The target is an Smr domain-containing protein: MPYQNPQKSNLFKKMSVPNEIHLRRDKVVPAIERLKTYIEDAKNAGMKEIRVIHGRAGSGDMRRAVHELLTVHTEVENFYSAPPAEGGPGATIAVLTISPHS

The starting binder is a nanobody of 118 residues: QLQLVESGGGLVQAGGSLRLSCTASGSAFAMGWFRQGPGKEREFVASIFLSIGYTYYADSVKGRFTISRDNAKNTLYLQMNSLKSEDTAVYYCAATRLERPGRFFDHWGKGTRVTVSS

Modelled complex:
């Protein structure tokens, strides 16, 4: 078995950062943890915006918690509901900060 | 109009503890603690998600500070342990009343001063 190249693993990680994340099948707390990590990965990959698919069913706890995270997250500049063609009230577009740090 | 009133600031020795309180006069979408040290910009400290109780901290305070809420008293707390001189600041309670495009906190208390002596 050939050894695995760690540098290729890091490259695949960066190249495979999707432009959307799907939270509908998660419990709320694990979903918020995944979203935190995804935002960091997306920012490090140079992405300027992301789509968060949280759904609209149930009590609305997922959507609210997603918006609470986006309100306080230092890498998020702005967010808004997705247009109907992109998921409507079941999805949120988050605009990531362009500034290099801090 | 949402009003936020902080209390609990004071002088404390390094390594000591202090508990801040913030009583809100009404509902908010998001709440948190910010601070401004001498000669520094105001910075985020901690927030608790009002929907589910999830807590979120700035890296500089993780493990030392604990945010919590008493829904019945409409009060937000910040327990500060293992205090350092770098924690010297005016601490502000802040809130966003409504979910809006963009992110900003538009309601602020007057602040409570915390001084950590070595």
């Amino acid at each position: 078995m050939p050894y695995q190249n760690p540098q290729k693993s890091n490259l695949f990680k960066k190249m495979s950062v999707p432009n959307e994340i799907h939270l509908r099948r998660d419990k709320v707390v694990p979903a918020i943890e995944r979203l935190k990590t995804y935002i960091e990965d997306a920012k490090n990959a140079g992405m300027k915006e992301i789509r968060v698919i949280h759904g609209r069913a149930g009590s609305g706890d997922m959507r609210r918690a997603v918006h609470e995270l986006l309100t306080v997250h230092t890498e998020v500049e702005n967010f808004y509901s997705a247009p109907p063609a992109e998921g409507g009230p079941g999805a949120t577009i988050a605009v990531l900060t362009i500034s290099p740090h801090s | 109009q949402l009003q936020l009133v902080e209390s609990g600031g004071g002088l404390v020795q390094a390594g000591g503890s202090l508990r801040l309180s913030c009583t809100a006069s009404g509902s908010a979408f998001a709440m948190g603690w910010f601070r401004q040290g001498p000669g520094k910009e105001r910075e985020f400290v901690a927030s608790i998600f009002l929907s589910i109780g999830y807590t979120y901290y700035a890296d500089s305070v993780k493990g030392r500070f604990t945010i919590s809420r008493d829904n019945a008293k409409n009060t937000l707390y910040l327990q500060m342990n293992s205090l350092k001189s770098e924690d010297t600041a005016v601490y502000y309670c802040a809130a966003t009343r409504l979910e809006r495009p963009g992110r900003f906190f538009d309601h602020w208390g007057k602040g409570t001063r915390v001084t950590v002596s070595s």

The site is a largely helical face of the target. One helical stretch contributes V29, I32, E33 and K36, another R64, A65, H67, E68, L69, T71 and V72, and a loop leads on to a strand bearing E77, N78 and F79. Every structure and binding outcome described here is computed rather than measured. Each mutant carries one binder mutation and is compared with the parent sequence, the best design so far.

## Mutant 1: S51E

Binder S51 rests against target R64 and hydrogen-bonds to target E68 through both backbone and side chain. According to the prediction, S51E makes the binder far worse at holding the target.

No reliable pose emerges. A long, negative side chain probably fits poorly here and is repelled by target E68. S51 stays.

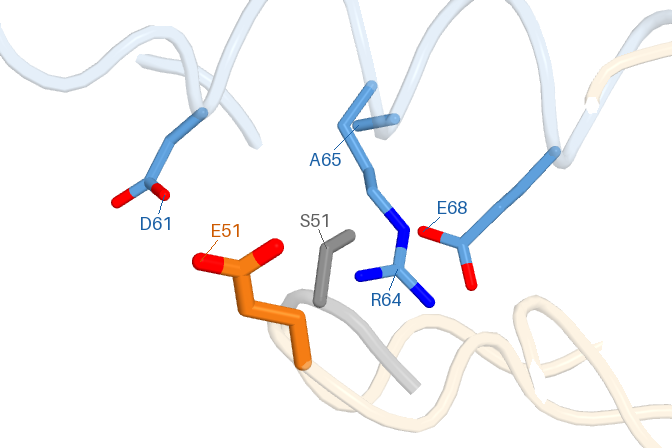
S51E laid onto the parent's pose near target D61, R64, A65 and E68, with the old side chain gray, the new one orange and target residues blue. Each close-up shows one of several predicted models, with close polar atoms joined by dashes; some don't hold up in repeat predictions, and the text doesn't count them.

## Mutant 2: G102D

Binder G102 makes a backbone hydrogen bond to target N78. G102D is expected to weaken binding greatly.

The mutant cannot be placed with confidence and is dropped. One possible cause is that aspartate brings a negative charge close to target E77.

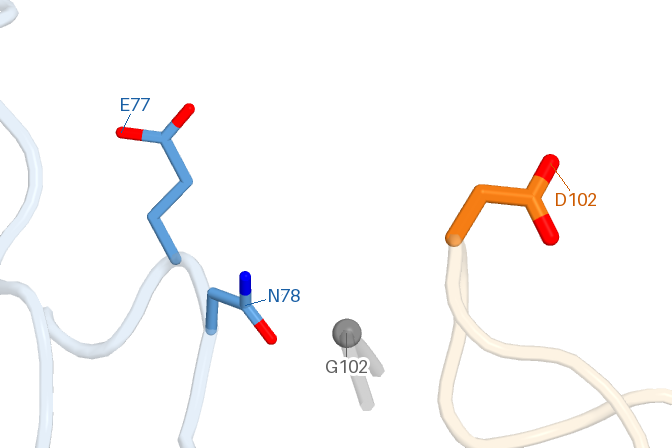
G102D laid onto the parent's pose, beside target E77 and N78.

## Mutant 3: Y54F

Binder Y54 lies against target V29, I32, E33 and K36, hydrogen-bonding to the last two. The Y54F mutant's predicted binding is far weaker than that of the parent sequence.

Its pose is uncertain. Phenylalanine lacks only the hydroxyl, which suggests that this group's hydrogen bonds help hold the ring in place. Y54 is retained.

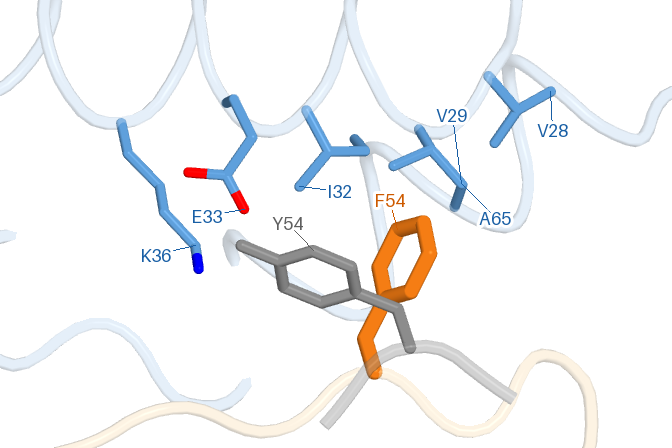
Y54F with target V28, V29, I32, E33, K36 and A65.

## Mutant 4: R103P

Binder R103 hydrogen-bonds to the backbone of target T71 and H73 and touches target T71 and V76. Computationally, the binder carrying R103P compares very unfavorably with the parent sequence.

No convincing complex forms in the model. Proline cannot donate arginine's hydrogen bonds, and its rigid ring may also distort the binder's loop. R103 stays.

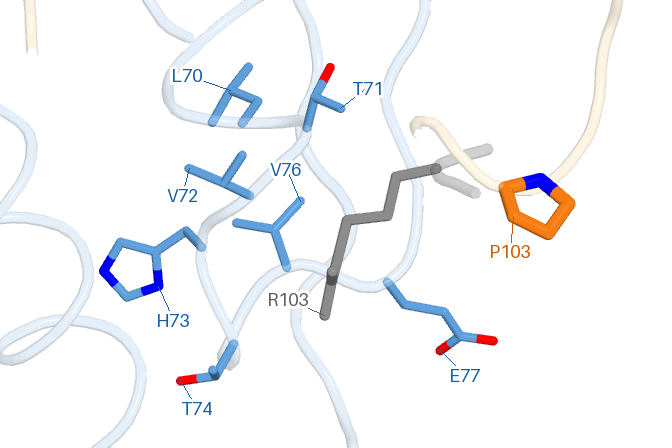
R103P laid onto the parent's pose, along target residues L70 to E77.

## Mutant 5: F29R

Binder F29 sits against target R64, H67 and E68, with a backbone hydrogen bond to that arginine. In the model, F29R appears highly detrimental to binding.

The mutant finds no dependable pose and is set aside. Arginine gives up the aromatic ring and may be repelled by target R64.

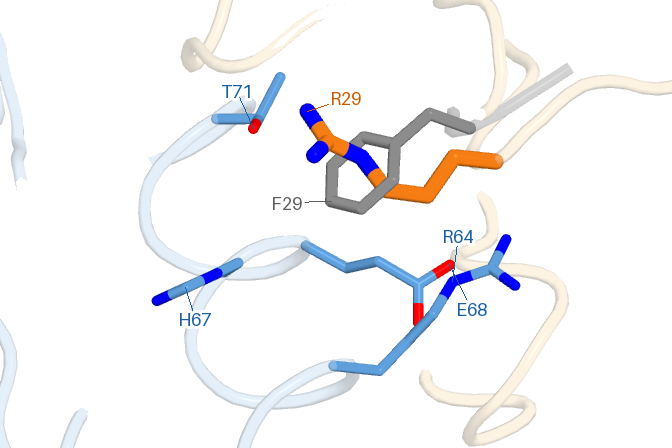
F29R laid onto the parent's pose, near target R64, H67, E68 and T71.

## Mutant 6: E99N

Binder E99 touches target H67 and hydrogen-bonds to it. The predicted outcome of E99N is a large loss in engagement of the target.

The pose is too uncertain to yield contacts. Asparagine, shorter and uncharged, is probably a poorer partner for the histidine. E99 remains.

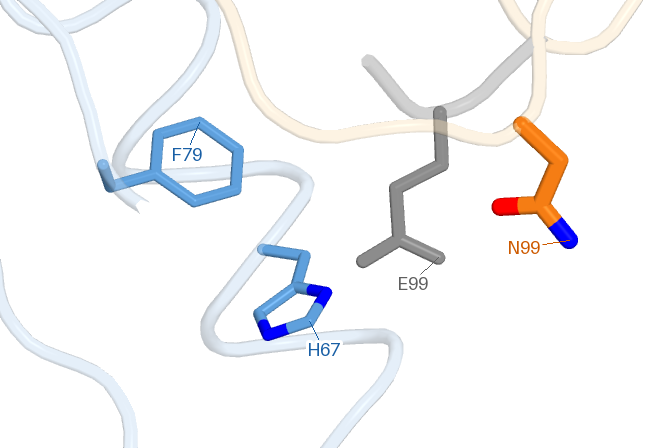
E99N with target H67 and F79.

## Mutant 7: P101H

Binder P101 only grazes target N78 and F79. According to the prediction, P101H makes the binder better at holding the target.

H101 meets the same residues just as lightly, while binder I52 gains a contact with target D61. The local contacts do not explain the gain, though removing proline may let the loop relax. P101H joins the parent sequence.

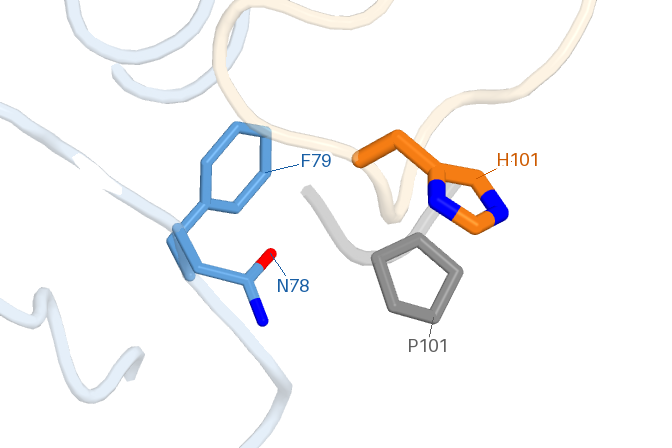
P101H with target N78 and F79.

## Mutant 8: F49H

Binder F49 covers target I32, A65, E68 and L69, a mostly nonpolar patch spanning both helices. F49H is expected to weaken binding severely.

The model cannot settle on a pose. Histidine's polar nitrogens are probably costly to bury on this surface, and the mutation is discarded.

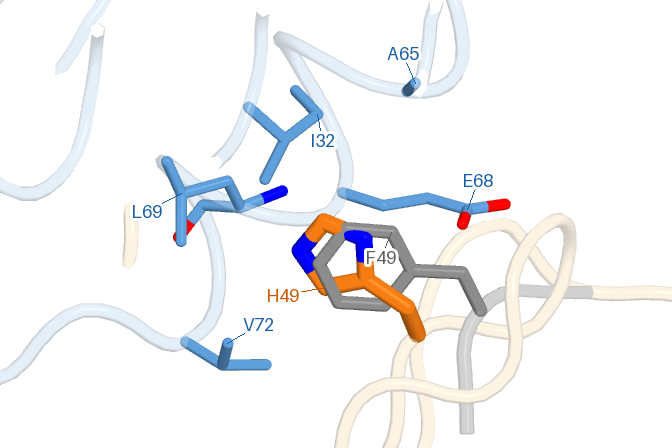
F49H with target I32, A65, E68, L69 and V72.

## Mutant 9: F29L

This mutation puts an aliphatic side chain where binder F29 meets target R64, H67 and E68. Modelled binding of the F29L mutant is far weaker than that of the parent sequence.

No trustworthy pose results. Since leucine fails as arginine does, the position seems to need a broad, flat ring, with hydrophobicity alone falling short. F29 stays.

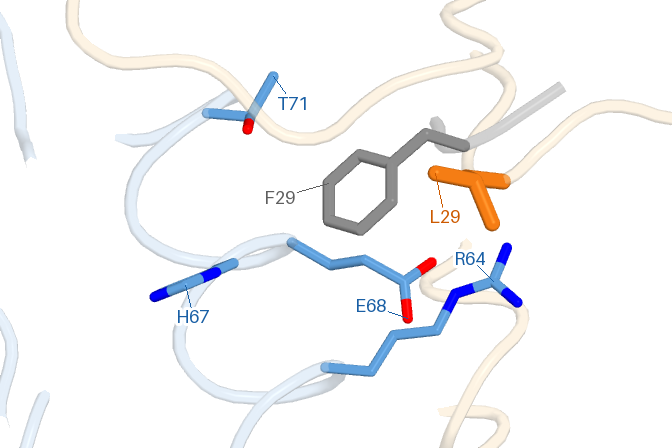
F29L laid onto the parent's pose, near target R64, H67, E68 and T71.

## Mutant 10: I52D

Binder I52 nestles against target V28, D61 and A65. Computationally, the binder carrying I52D binds much less favorably than the parent sequence.

Its placement is unresolved. Aspartate likely loses the nonpolar contact and adds repulsion from target D61. I52 is kept.

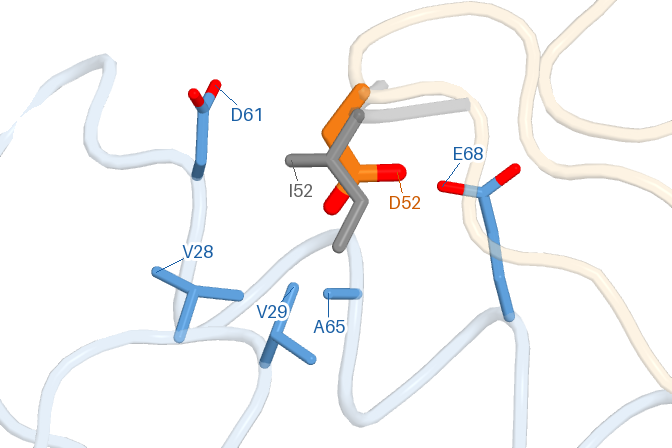
I52D laid onto the parent's pose, near target V28, V29, D61, A65 and E68.

## Mutant 11: F49L

Leucine replaces the ring of binder F49, which contacts target I32, A65, E68 and L69. In the model, F49L appears beneficial to binding.

L49 touches only target E68 and L69, and the interface shifts around it. Binder Y56 gains hydrogen bonds to target H73 and the backbone of target T74, while binder F44 moves from target V72 to T74. Binder F29 loses its backbone bond to target R64, and binder I52 its contact with target D61.

A smaller side chain that is still nonpolar may let the binder settle toward the target's loop. F49L is carried forward with P101H.

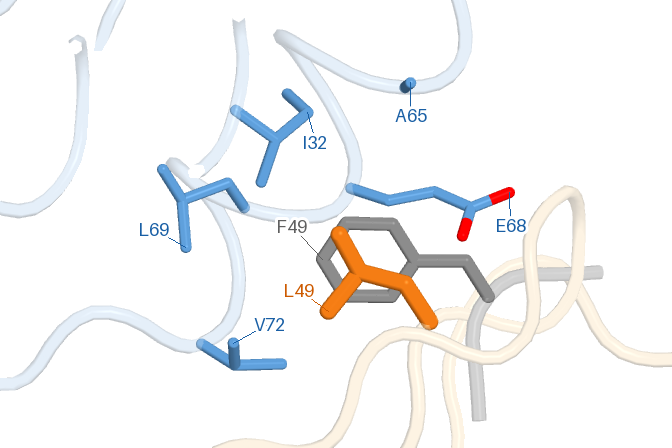
F49L with target I32, A65, E68, L69 and V72.

## Mutant 12: L50K

Binder L50 engages target E68 through a backbone hydrogen bond. The computed outcome of L50K is a loss in engagement of the target.

K50 keeps that bond. Binder G102 and R103 gain hydrogen bonds to the backbone of target F79 and T71, respectively, but binder I52 no longer rests on target A65, nor binder E99 on target H67. Leucine may help position the binder in a way that the extra bonds cannot make up for. L50 stays.

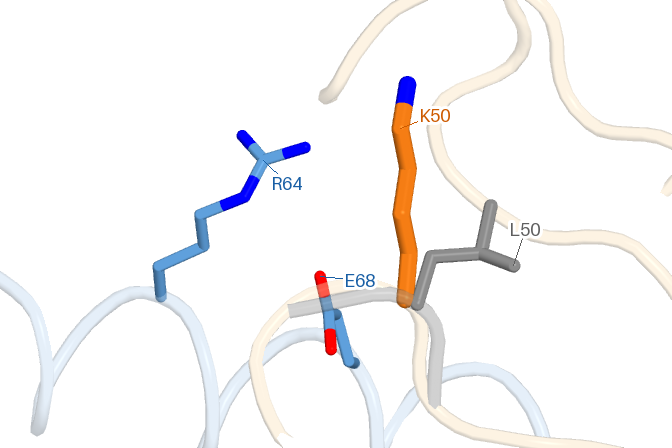
L50K with target R64 and E68.

## Mutant 13: L49I

Binder L49 contacts target E68 and L69. According to the prediction, L49I makes the binder far worse at holding the target.

I49 touches the same residues, but binder Y56 loses its bond to the backbone of target T74. Branching nearer the backbone may disturb the fit, although the contacts hardly explain so large a loss. L49 remains.

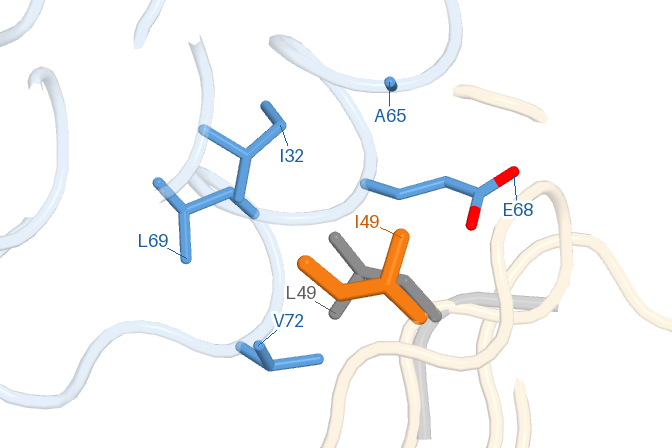
L49I with target I32, A65, E68, L69 and V72.

## Mutant 14: S51M

Binder S51 holds target E68 by backbone and side-chain hydrogen bonds. S51M is expected to weaken binding sharply.

M51 keeps the backbone bond and reaches target D61, R64 and A65, but the side-chain bond disappears and binder I52 loses touch with target A65. Together with S51E, this suggests that a small hydrogen-bond donor suits the spot better than a long side chain. S51 is retained.

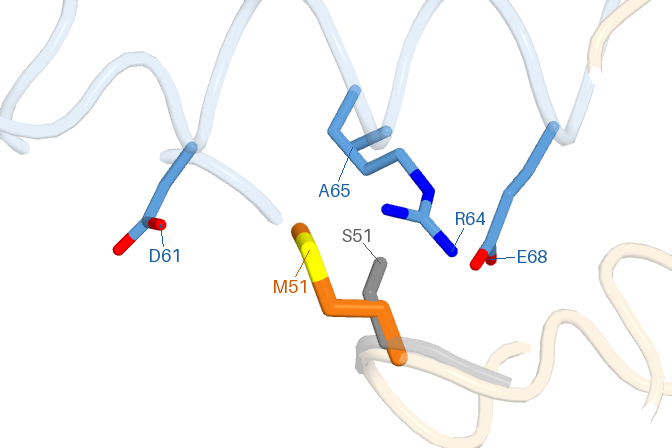
S51M with target D61, R64, A65 and E68.

## Mutant 15: E99G

In the current parent sequence, binder E99 forms a salt bridge with target R63, besides touching and hydrogen-bonding to target H67. The E99G mutant's predicted binding is weaker than the parent's.

G99 makes no lasting contact with the target, and binder I52 parts from target A65. As with E99N, losing glutamate's reach and charge is the likely cost. E99 stays.

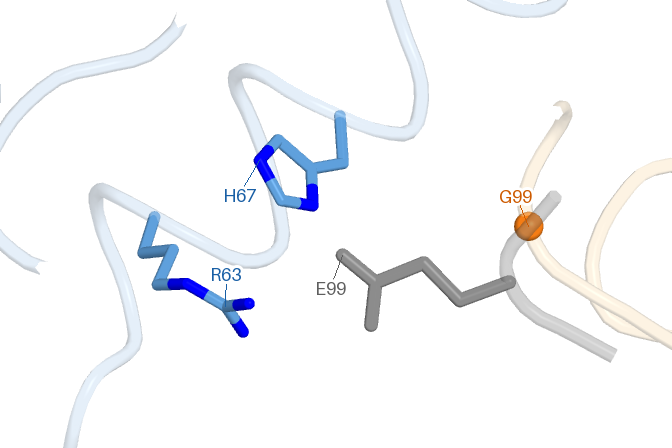
E99G with target R63 and H67.

## Mutant 16: L50V

Valine replaces binder L50, whose backbone hydrogen-bonds to target E68. Computationally, the binder carrying L50V binds far less favorably than the parent sequence.

No credible pose is found. A backbone bond alone does not explain this sensitivity, but the losses with both lysine and valine suggest that leucine supports the local shape of the binder. L50 is kept.

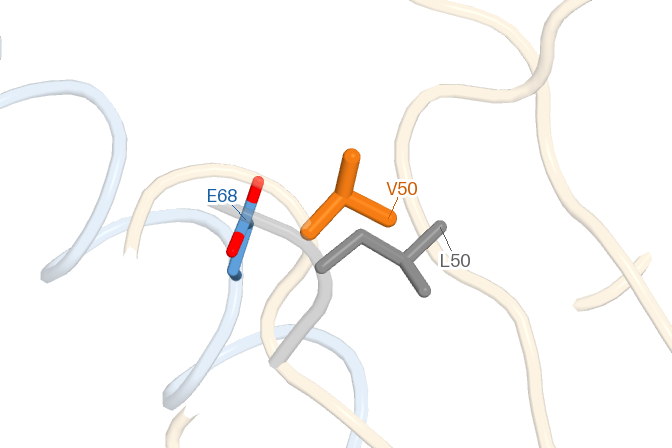
L50V with target E68.

## Mutant 17: G102M

Binder G102 now only brushes target T71, E77, N78 and F79. In the model, G102M appears beneficial to binding.

M102 lies against target N78, and binder H101 gains a backbone-to-backbone hydrogen bond with target F79. Methionine offers contact surface without the charge of the aspartate tried earlier, and may steady the loop along the target's strand. G102M joins the parent sequence.

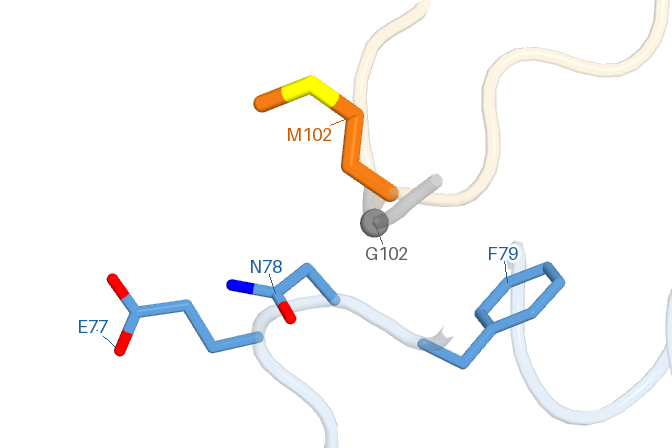
G102M with target E77, N78 and F79.

## The final design

The best design overall combines F49L, P101H and G102M: QLQLVESGGGLVQAGGSLRLSCTASGSAFAMGWFRQGPGKEREFVASILLSIGYTYYADSVKGRFTISRDNAKNTLYLQMNSLKSEDTAVYYCAATRLERHMRFFDHWGKGTRVTVSS

It is predicted to bind far better than the starting nanobody, and its interface is modelled with confidence.

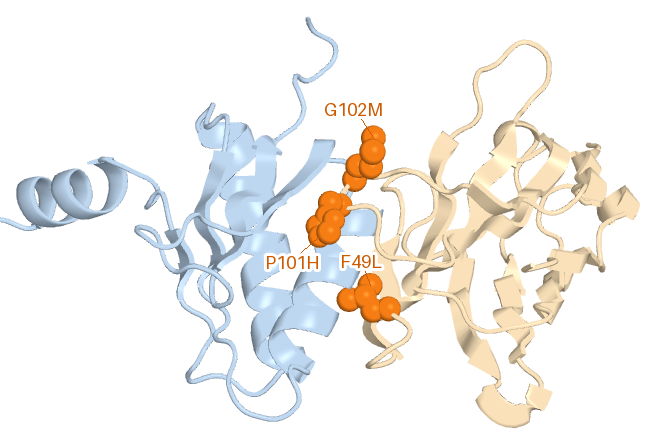
The final complex, with the target pale blue, the binder pale orange and the side chains that differ from the start as orange spheres.

## What this target wants from a binder

Over the helices, the predictions favor nonpolar side chains of particular shapes. These are an aromatic ring at binder 29 against target R64, H67 and E68, leucine at binder 49 against target E68 and L69, and isoleucine at binder 52 against target V28, I32 and A65. Leucine is also preferred at binder 50, perhaps for structural support.

They also favor well-placed polar partners: a small hydroxyl side chain at binder 51 for target E68, tyrosine at binder 54 for target E33, and glutamate at binder 99 for target H67. Binder R103 bonds to the backbone of the target's loop, as does binder Y56, which no mutant tests. Beside target N78 and F79, histidine at binder 101 and uncharged methionine at binder 102 fare best of the residues tried.

The predictions argue against acidic residues at binder 51, 52 and 102, all near acidic target residues, and against proline at binder 101 or 103. They also disfavor histidine at binder 49, lysine at binder 50 and bulk at binder 51. Even conservative swaps need checking, since Y54F, L49I and L50V each bring a large predicted loss.